# Reviewing a minibinder interface on a Parcubacteria peptide deformylase

The binder covers a largely helical surface of a peptide deformylase from the Parcubacteria group. One target helix presents a row of lysines around an isoleucine and a tyrosine, then runs into a loop bearing an arginine. A lysine, a glutamate and another arginine flank this face, and a partly hydrophobic patch lies beyond the loop. Structures are predicted throughout, and computation alone decides whether an edit strengthens, weakens or maintains binding.

Target sequence: MTIITYPNPILRQKTSDIDVSKFGKSSLRELGKDMIKTMYKARGVGLAAPQIGENIRLAVIAKETSDRYPGEDLNLKQNIILINPYIIAHSVETDTLEEGCLSLPGVLVDVERSVWIKVRADDFRNRPYDFQARGFFARVVQHEVDHLDGVLIIDKKVL

Starting binder, 64 residues: MDMTKEEIRQIHKAALRALENGDKEKARELVRKLFEAADNATDIDIAIELYHLAYKHSDGKFPI

The predicted pose of the binder on its target:
């Protein structure tokens, strides 16, 4: 799939929640896999649906976010397809790391993010579940959730 | 034409041997081959498996 770049206005829309039963479980899983392939082909570790031209609350995260970065406590076994993710809790403690974005080629920004988050998302049966994230995985989740809310790293630049 | 499961396994083993031997040039060449095969794969599950191996053996940073 083609990755949409700034300043395309779809990157600024707040996404609509997905009803998995209406969208179709198999169709949503296929879209999630296509997004994962697109993410990897672009050499990224996360991708949100607005970046591929879809105004839906869907994001994907590479399992390698747990393998290669200092401070990771997670050993992710598979890529993550986030359906309707919402950050429902976060740490007061933050860190600041450099981030890029596949929709902002050549742009690098220092971004302050919480070191720990709690996320609510839906499974492929339309059932809610919660999970916790720490370290670089938490940073990537926050980055992708920002995309789903029409927020880009250029909005979060640390001066 | 997609790489077979056996071909994938052989490149994975060769990349592991190159890294164990400190042969960074050979390891980079094998990672490049994995990326090329993944980029050209027609079966999505094969493409994703090849990307996993390429990321695992890469020494590069990947953007969010």
């Amino acid at each position: 799939m083609t990755i949409i770049t700034y300043p395309n206005p779809i990157l600024r829309q707040k996404t609509s929640d997905i009803d998995v039963s209406k969208f179709g479980k198999s169709s949503l899983r296929e879209l999630g896999k296509d997004m994962i392939k697109t993410m990897y082909k672009a050499r990224g570790v996360g991708l949100a649906a607005p970046q591929i031209g879809e105004n839906i609350r869907l994001a994907v995260i590479a399992k390698e976010t747990s393998d290669r970065y200092p401070g990771e406590d997670l050993n992710l076994k598979q890529n993550i397809i986030l359906i309707n993710p919402y950050i429902i809790a976060h740490s007061v403690e933050t860190d600041t790391l450099e981030e890029g974005c596949l929709s902002l080629p050549g742009v690098l920004v220092d971004v302050e993010r919480s070191v720990w988050i709690k996320v609510r998302a839906d499974d492929f049966r339309n059932r809610p579940y919660d999970f916790q994230a720490r370290g670089f995985f938490a940073r990537v989740v926050q980055h992708e959730v920002d995309h789903l809310d029409g927020v880009l790293i250029i909005d979060k630049k640390v001066l | 034409m997609d790489m077979t499961k056996e071909e994938i396994r052989q490149i994975h083993k060769a990349a592991l041997r190159a890294l164990e031997n400190g042969d960074k040039e050979k390891a980079r060449e094998l990672v490049r081959k994995l990326f090329e095969a993944a980029d050209n794969a027609t079966d999505i599950d094969i493409a994703i498996e090849l990307y996993h191996l390429a990321y695992k053996h890469s020494d590069g940073k990947f953007p969010i």

Binder helix 3 lies along the lysine-rich helix, with I44, D45, A47 and I48 facing the target's K33 to K37, and Y51, H52 and Y55 gathered around the target's Y40. From binder helix 2, F35 and D39 meet the target's R43. The binder's tail passes that arginine and ends with I64 against the hydrophobic patch.

Every edit is to the binder. Each mutant is built on, and compared with, the best design so far, called the incumbent.

## Around the target's Y40 and R43

Judged against the incumbent, the F35→M mutant's predicted hold on the target is far looser. In helix 2, F35 rests on the target's R43, whereas the methionine mutant cannot be placed on the target with confidence. A flat aromatic ring is a good partner for arginine, and a flexible methionine probably supports it less well. F35 stays.

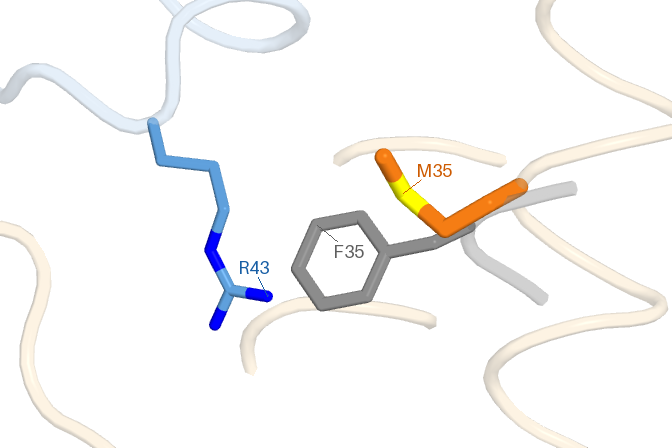
F35→M beside the target's R43, with the old side chain in gray, the new one in orange and target residues in blue. Here and below, any dashes link polar atoms that lie close in one sampled model; the description keeps to bonds found in a majority of the models.

Consider Y51→D + Y55→Q, which is predicted to worsen binding greatly. On helix 3, Y51 lies against the target's Y40 and K41, while Y55 touches the target's Y40, R43 and E64 and hydrogen-bonds to the backbone of G44. The mutant yields no reliable pose. Replacing both rings with smaller polar groups plausibly strips away too much packing surface, but the loss cannot be divided between the edits. Neither is kept.

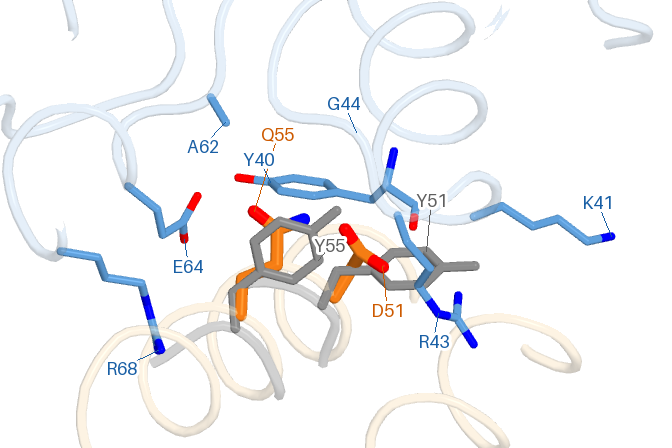
Y51→D + Y55→Q, laid onto the earlier design's pose, near target residues including Y40, K41, R43, G44 and E64.

Relative to the incumbent, Y55→W sharply weakens the modelled association. Tryptophan touches the target's E64 and R68, but gives up the tyrosine's packing on Y40 and R43 and its hydrogen bond to G44. Being aromatic is apparently not enough here: the site seems to suit the size of tyrosine and the placement of its hydroxyl. Y55 stays.

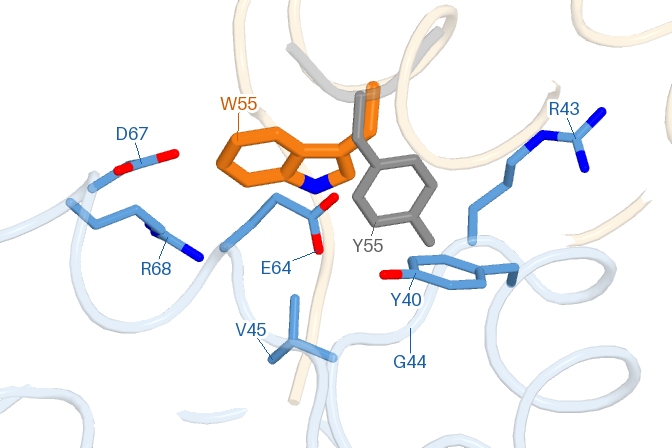
Y55→W among target residues including Y40, R43, G44, E64 and R68.

## Binder helix 1, helix 3 and the tail

Given L19→K, the mutant is expected to surpass the incumbent in binding. Position 19 lies in helix 1, and neither leucine nor lysine keeps a steady contact with the target, so the contacts do not explain the gain. An indirect effect on the binder's own fold or surface is possible. The L19→K mutant becomes the incumbent.

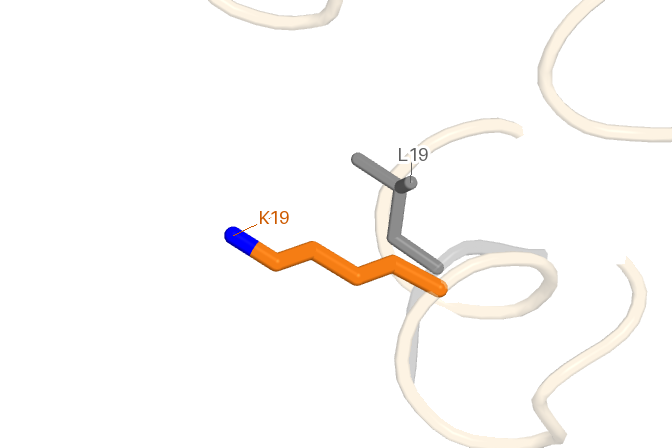
L19→K, with no target residue near enough to be drawn.

With Y51→A, the computed hold on the target is much looser than the incumbent's. Alanine removes the ring that lies against the target's Y40 and K41, and no dependable pose remains. This edit tests position 51 alone and introduces no charge, which suggests that the tyrosine's broad packing surface matters in its own right. Y51 is retained.

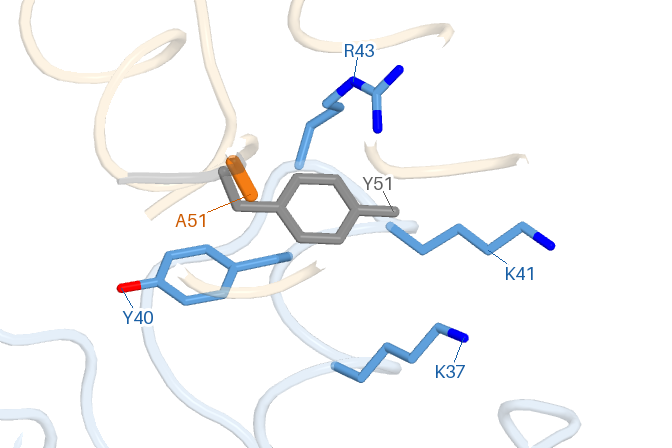
Y51→A, laid onto the earlier design's pose, near the target's K37, Y40, K41 and R43.

Consider P63→I, which tends to leave predicted binding about where it is. In the binder's tail, proline packs against the target's R43 and G44 and makes a backbone-to-backbone hydrogen bond with V45. Isoleucine keeps that bond, adds another to the target's R43 backbone, and packs instead on G100, C101 and L102. The binder's G60 also gains a backbone hydrogen bond to the target's R68. Unlike proline, isoleucine has a backbone NH to donate, but it leaves the chain less constrained, and the gains and losses may cancel. P63 stays.

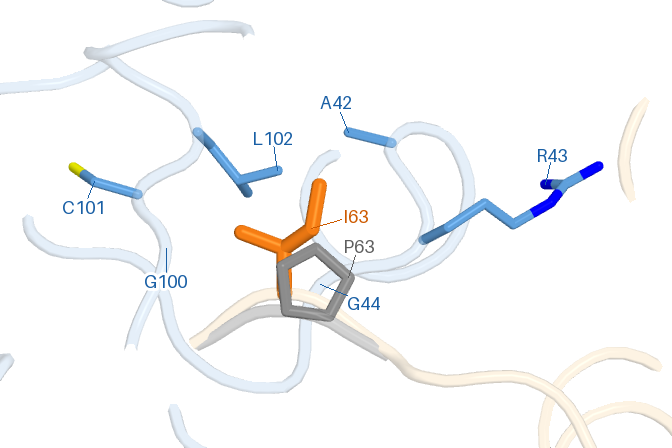
P63→I near target residues including R43, G44, G100, C101 and L102.

Relative to the incumbent, Y55→E greatly weakens the predicted association. The tyrosine's place among the target's Y40, R43, G44 and E64 has no clear counterpart, because the mutant's pose is uncertain. Glutamate might seem a good match for the target's R43, but it lacks a ring and would bring negative charge near E64. Together with the tryptophan result, this points to a close fit for tyrosine itself, which is kept.

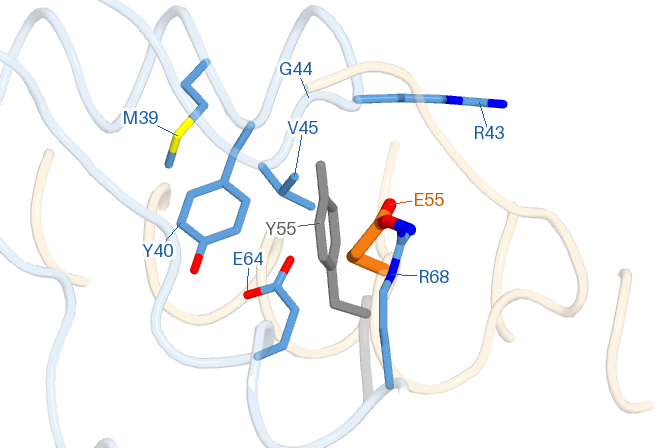
Y55→E among target residues including Y40, R43, G44, E64 and R68.

Given F62→M, the mutant is expected to fall short of the incumbent. In the incumbent's tail, F62 packs on the target's R43 and hydrogen-bonds through its backbone to R68. Methionine preserves the backbone bond but loses the packing, so the ring's contact with the arginine is the likely missing piece. F62 remains.

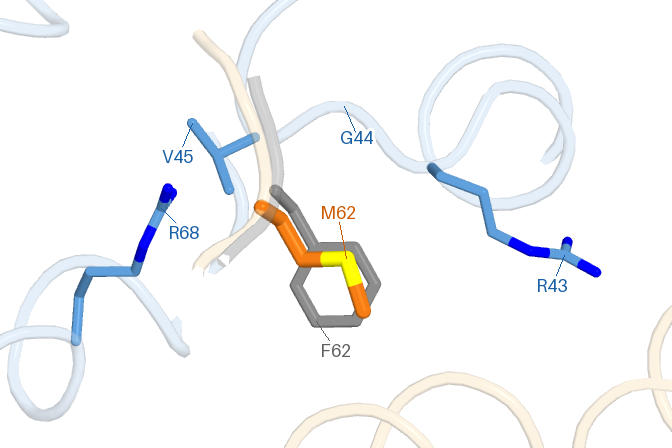
F62→M near the target's R43, G44, V45 and R68.

## The target's polar flank and the neighboring aromatic contacts

Judged against the incumbent, the H52→N + G60→E mutant has a firmer predicted hold. On helix 3, H52 hydrogen-bonds to the target's Y40 and E64 and packs on Y40 and K63. Asparagine keeps those bonds, also bonds to the target's N79, and packs on K63 and E64. In the tail, G60 has no steady contact, whereas E60 makes a backbone hydrogen bond to the target's R68. The binder's I48 additionally picks up the target's K33.

A compact amide that both donates and accepts hydrogen bonds should suit this polar flank, and replacing glycine may steady the tail. Neither edit is tested alone here, so the credit belongs to the pair. Both pass into the new incumbent.

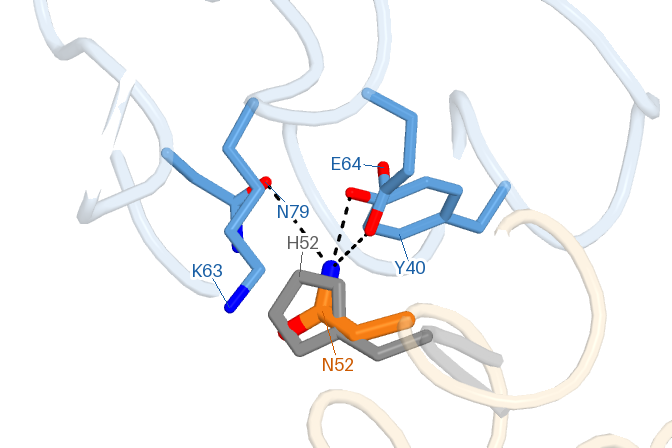
H52→N among the target's Y40, K63, E64 and N79.

Consider Y51→R + F62→M, which is computed to worsen binding severely. The edits remove the binder's ring against the target's Y40 and K41 and its tail ring against R43, and the mutant finds no convincing pose. Arginine would also put a positive charge near the target's K41. Since Y51→A and F62→M each lower predicted binding separately, both positions may contribute, although the arginine's own share is unknown. Both edits are dropped.

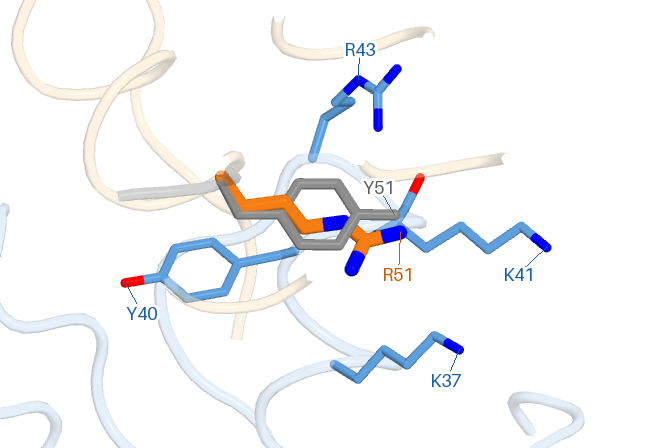
Y51→R, laid onto the earlier design's pose, near the target's K37, Y40, K41 and R43.

Relative to the present incumbent, a repeat of F35→M weakens the modelled association. The drop is clear, though smaller than in the starting design. This time methionine does pack on the target's R43, as phenylalanine does, so a lost contact cannot explain the result. The quality of the packing may be what differs, with a ring serving the arginine better than a flexible chain. F35 stays again.

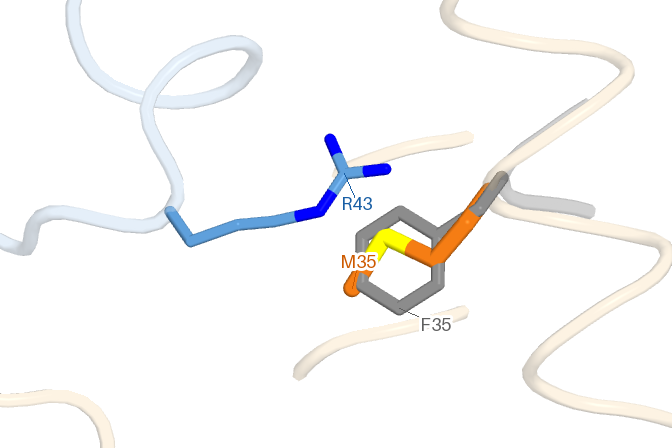
F35→M beside the target's R43.

## The binder's periphery and the face of helix 3

Given A15→L, the mutant is expected to roughly equal the incumbent. Neither alanine nor leucine at this helix 1 position touches the target steadily. The added hydrophobic bulk appears to be tolerated without offering the interface anything, and A15 is kept.

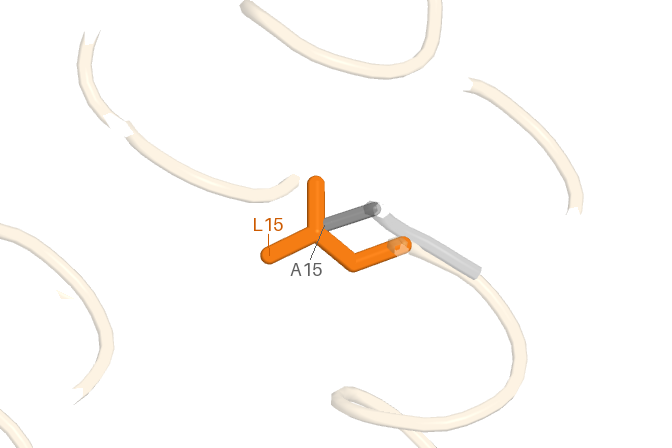
A15→L, with no target residue within drawing range.

With E60→D, the predicted hold is neither appreciably firmer nor looser than the incumbent's. The shorter acid keeps the negative charge at this tail position, but the backbone hydrogen bond to the target's R68 disappears and no steady contact replaces it. That bond seems to contribute little. E60 stays.

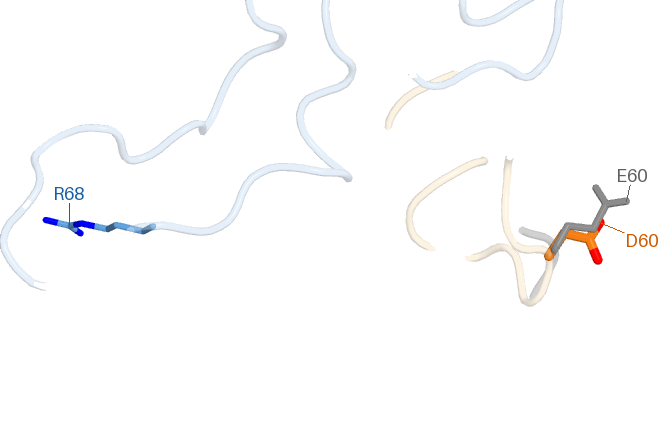
E60→D near the target's R68.

Consider I48→V, which is predicted to worsen binding substantially. From helix 3, isoleucine reaches both K33 and I36 of the target, while valine, one carbon smaller, retains only I36. The extra reach probably fills space against the hydrocarbon part of the lysine, and valine is also less favorable in a helix. A chemically conservative edit can thus carry a large predicted cost. I48 is retained.

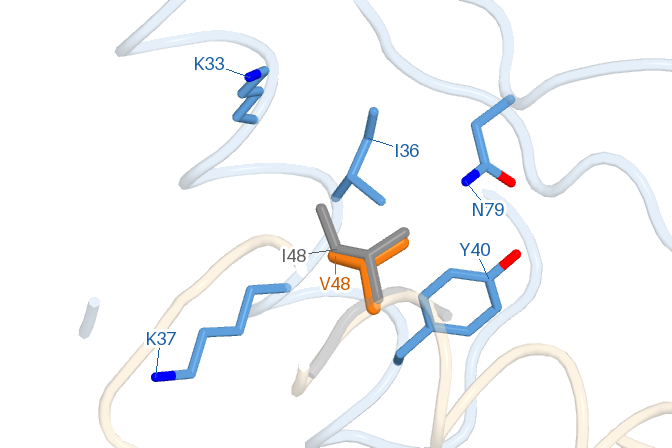
I48→V near target residues including K33, I36, K37 and Y40.

Relative to the incumbent, E60→I leaves the computed association essentially unaltered. Like aspartate, isoleucine loses the backbone hydrogen bond to the target's R68 and makes no lasting contact, and it removes the charge as well. Neither the bond nor an acid appears necessary at position 60. E60 is carried on unchanged.

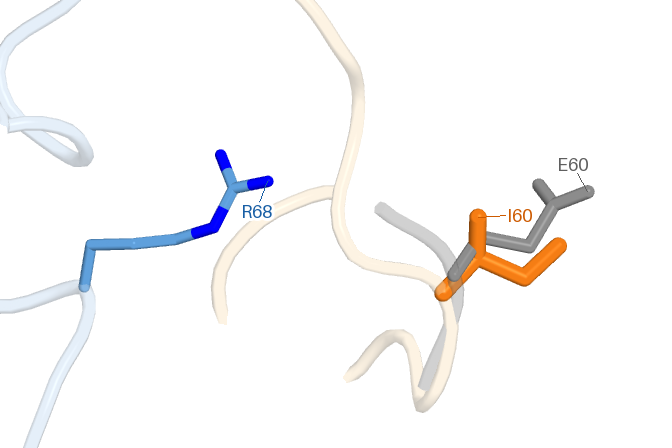
E60→I near the target's R68.

Given N52→E, the mutant is expected to surpass the incumbent. Asparagine hydrogen-bonds to the target's Y40, E64 and N79 and packs on K63 and E64. Glutamate keeps the bond to N79, packs on Y40 and K63, and forms a salt bridge with K63, while giving up the bonds to Y40 and E64. Elsewhere, the binder's I48 gains packing on the target's K37, and the binder's F62 makes a backbone hydrogen bond to the target's R68. Pairing a longer, acidic side chain with the lysine plausibly outweighs the neutral bonds lost. The edit is adopted.

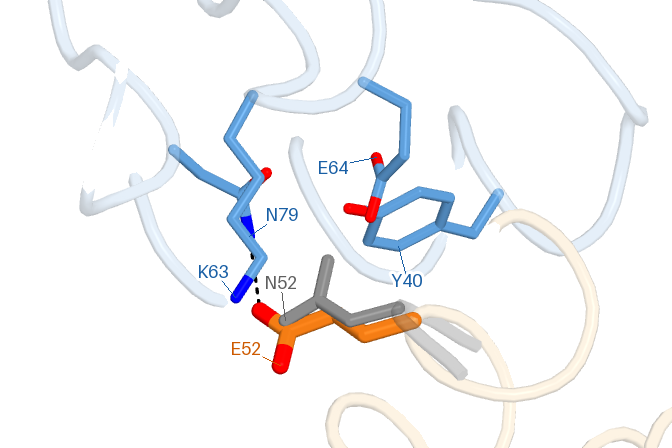
N52→E among the target's Y40, K63, E64 and N79.

## The resulting complex

The best design overall carries L19→K + H52→E + G60→E, with position 52 reached by way of asparagine. It is predicted to bind far better than the starting design, and its interface is modelled with confidence.

Final binder: MDMTKEEIRQIHKAALRAKENGDKEKARELVRKLFEAADNATDIDIAIELYELAYKHSDEKFPI

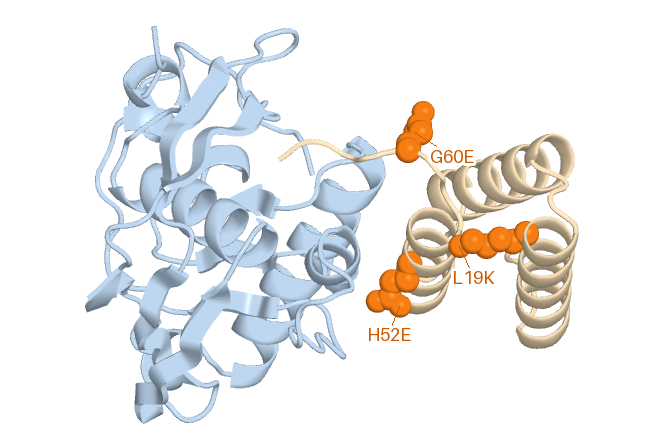
The whole final complex, with the target in pale blue, the binder in pale orange and side chains that differ from the start as orange spheres.

## What the predictions favor on this target

The predictions favor aromatic packing around the target's Y40, K41 and R43. That means tyrosine at binder positions 51 and 55, the latter also bonding to the target's G44 backbone, and phenylalanine at 35 and 62 against R43. Binder position 48 does better with isoleucine's reach across the target's K33, I36 and K37. At binder position 52, glutamate is the preferred residue among those tried, pairing with the target's K63 and bonding to N79.

The final model also retains salt bridges from binder D39 to target R43 and from binder D45 to target K33. Binder I44 and A47 pack along the lysine-rich helix, and binder I64 lies against the target's V45, E99, F136, R139, V140 and H143. These positions are never edited, so their importance is untested.

Binder positions 15, 60 and 63 tolerate the substitutions tried, and lysine is favored over leucine at 19 for reasons the contacts do not reveal. The predictions argue against trading either interface phenylalanine for methionine, shortening I48, removing the ring at 51, or putting tryptophan or an acid at 55.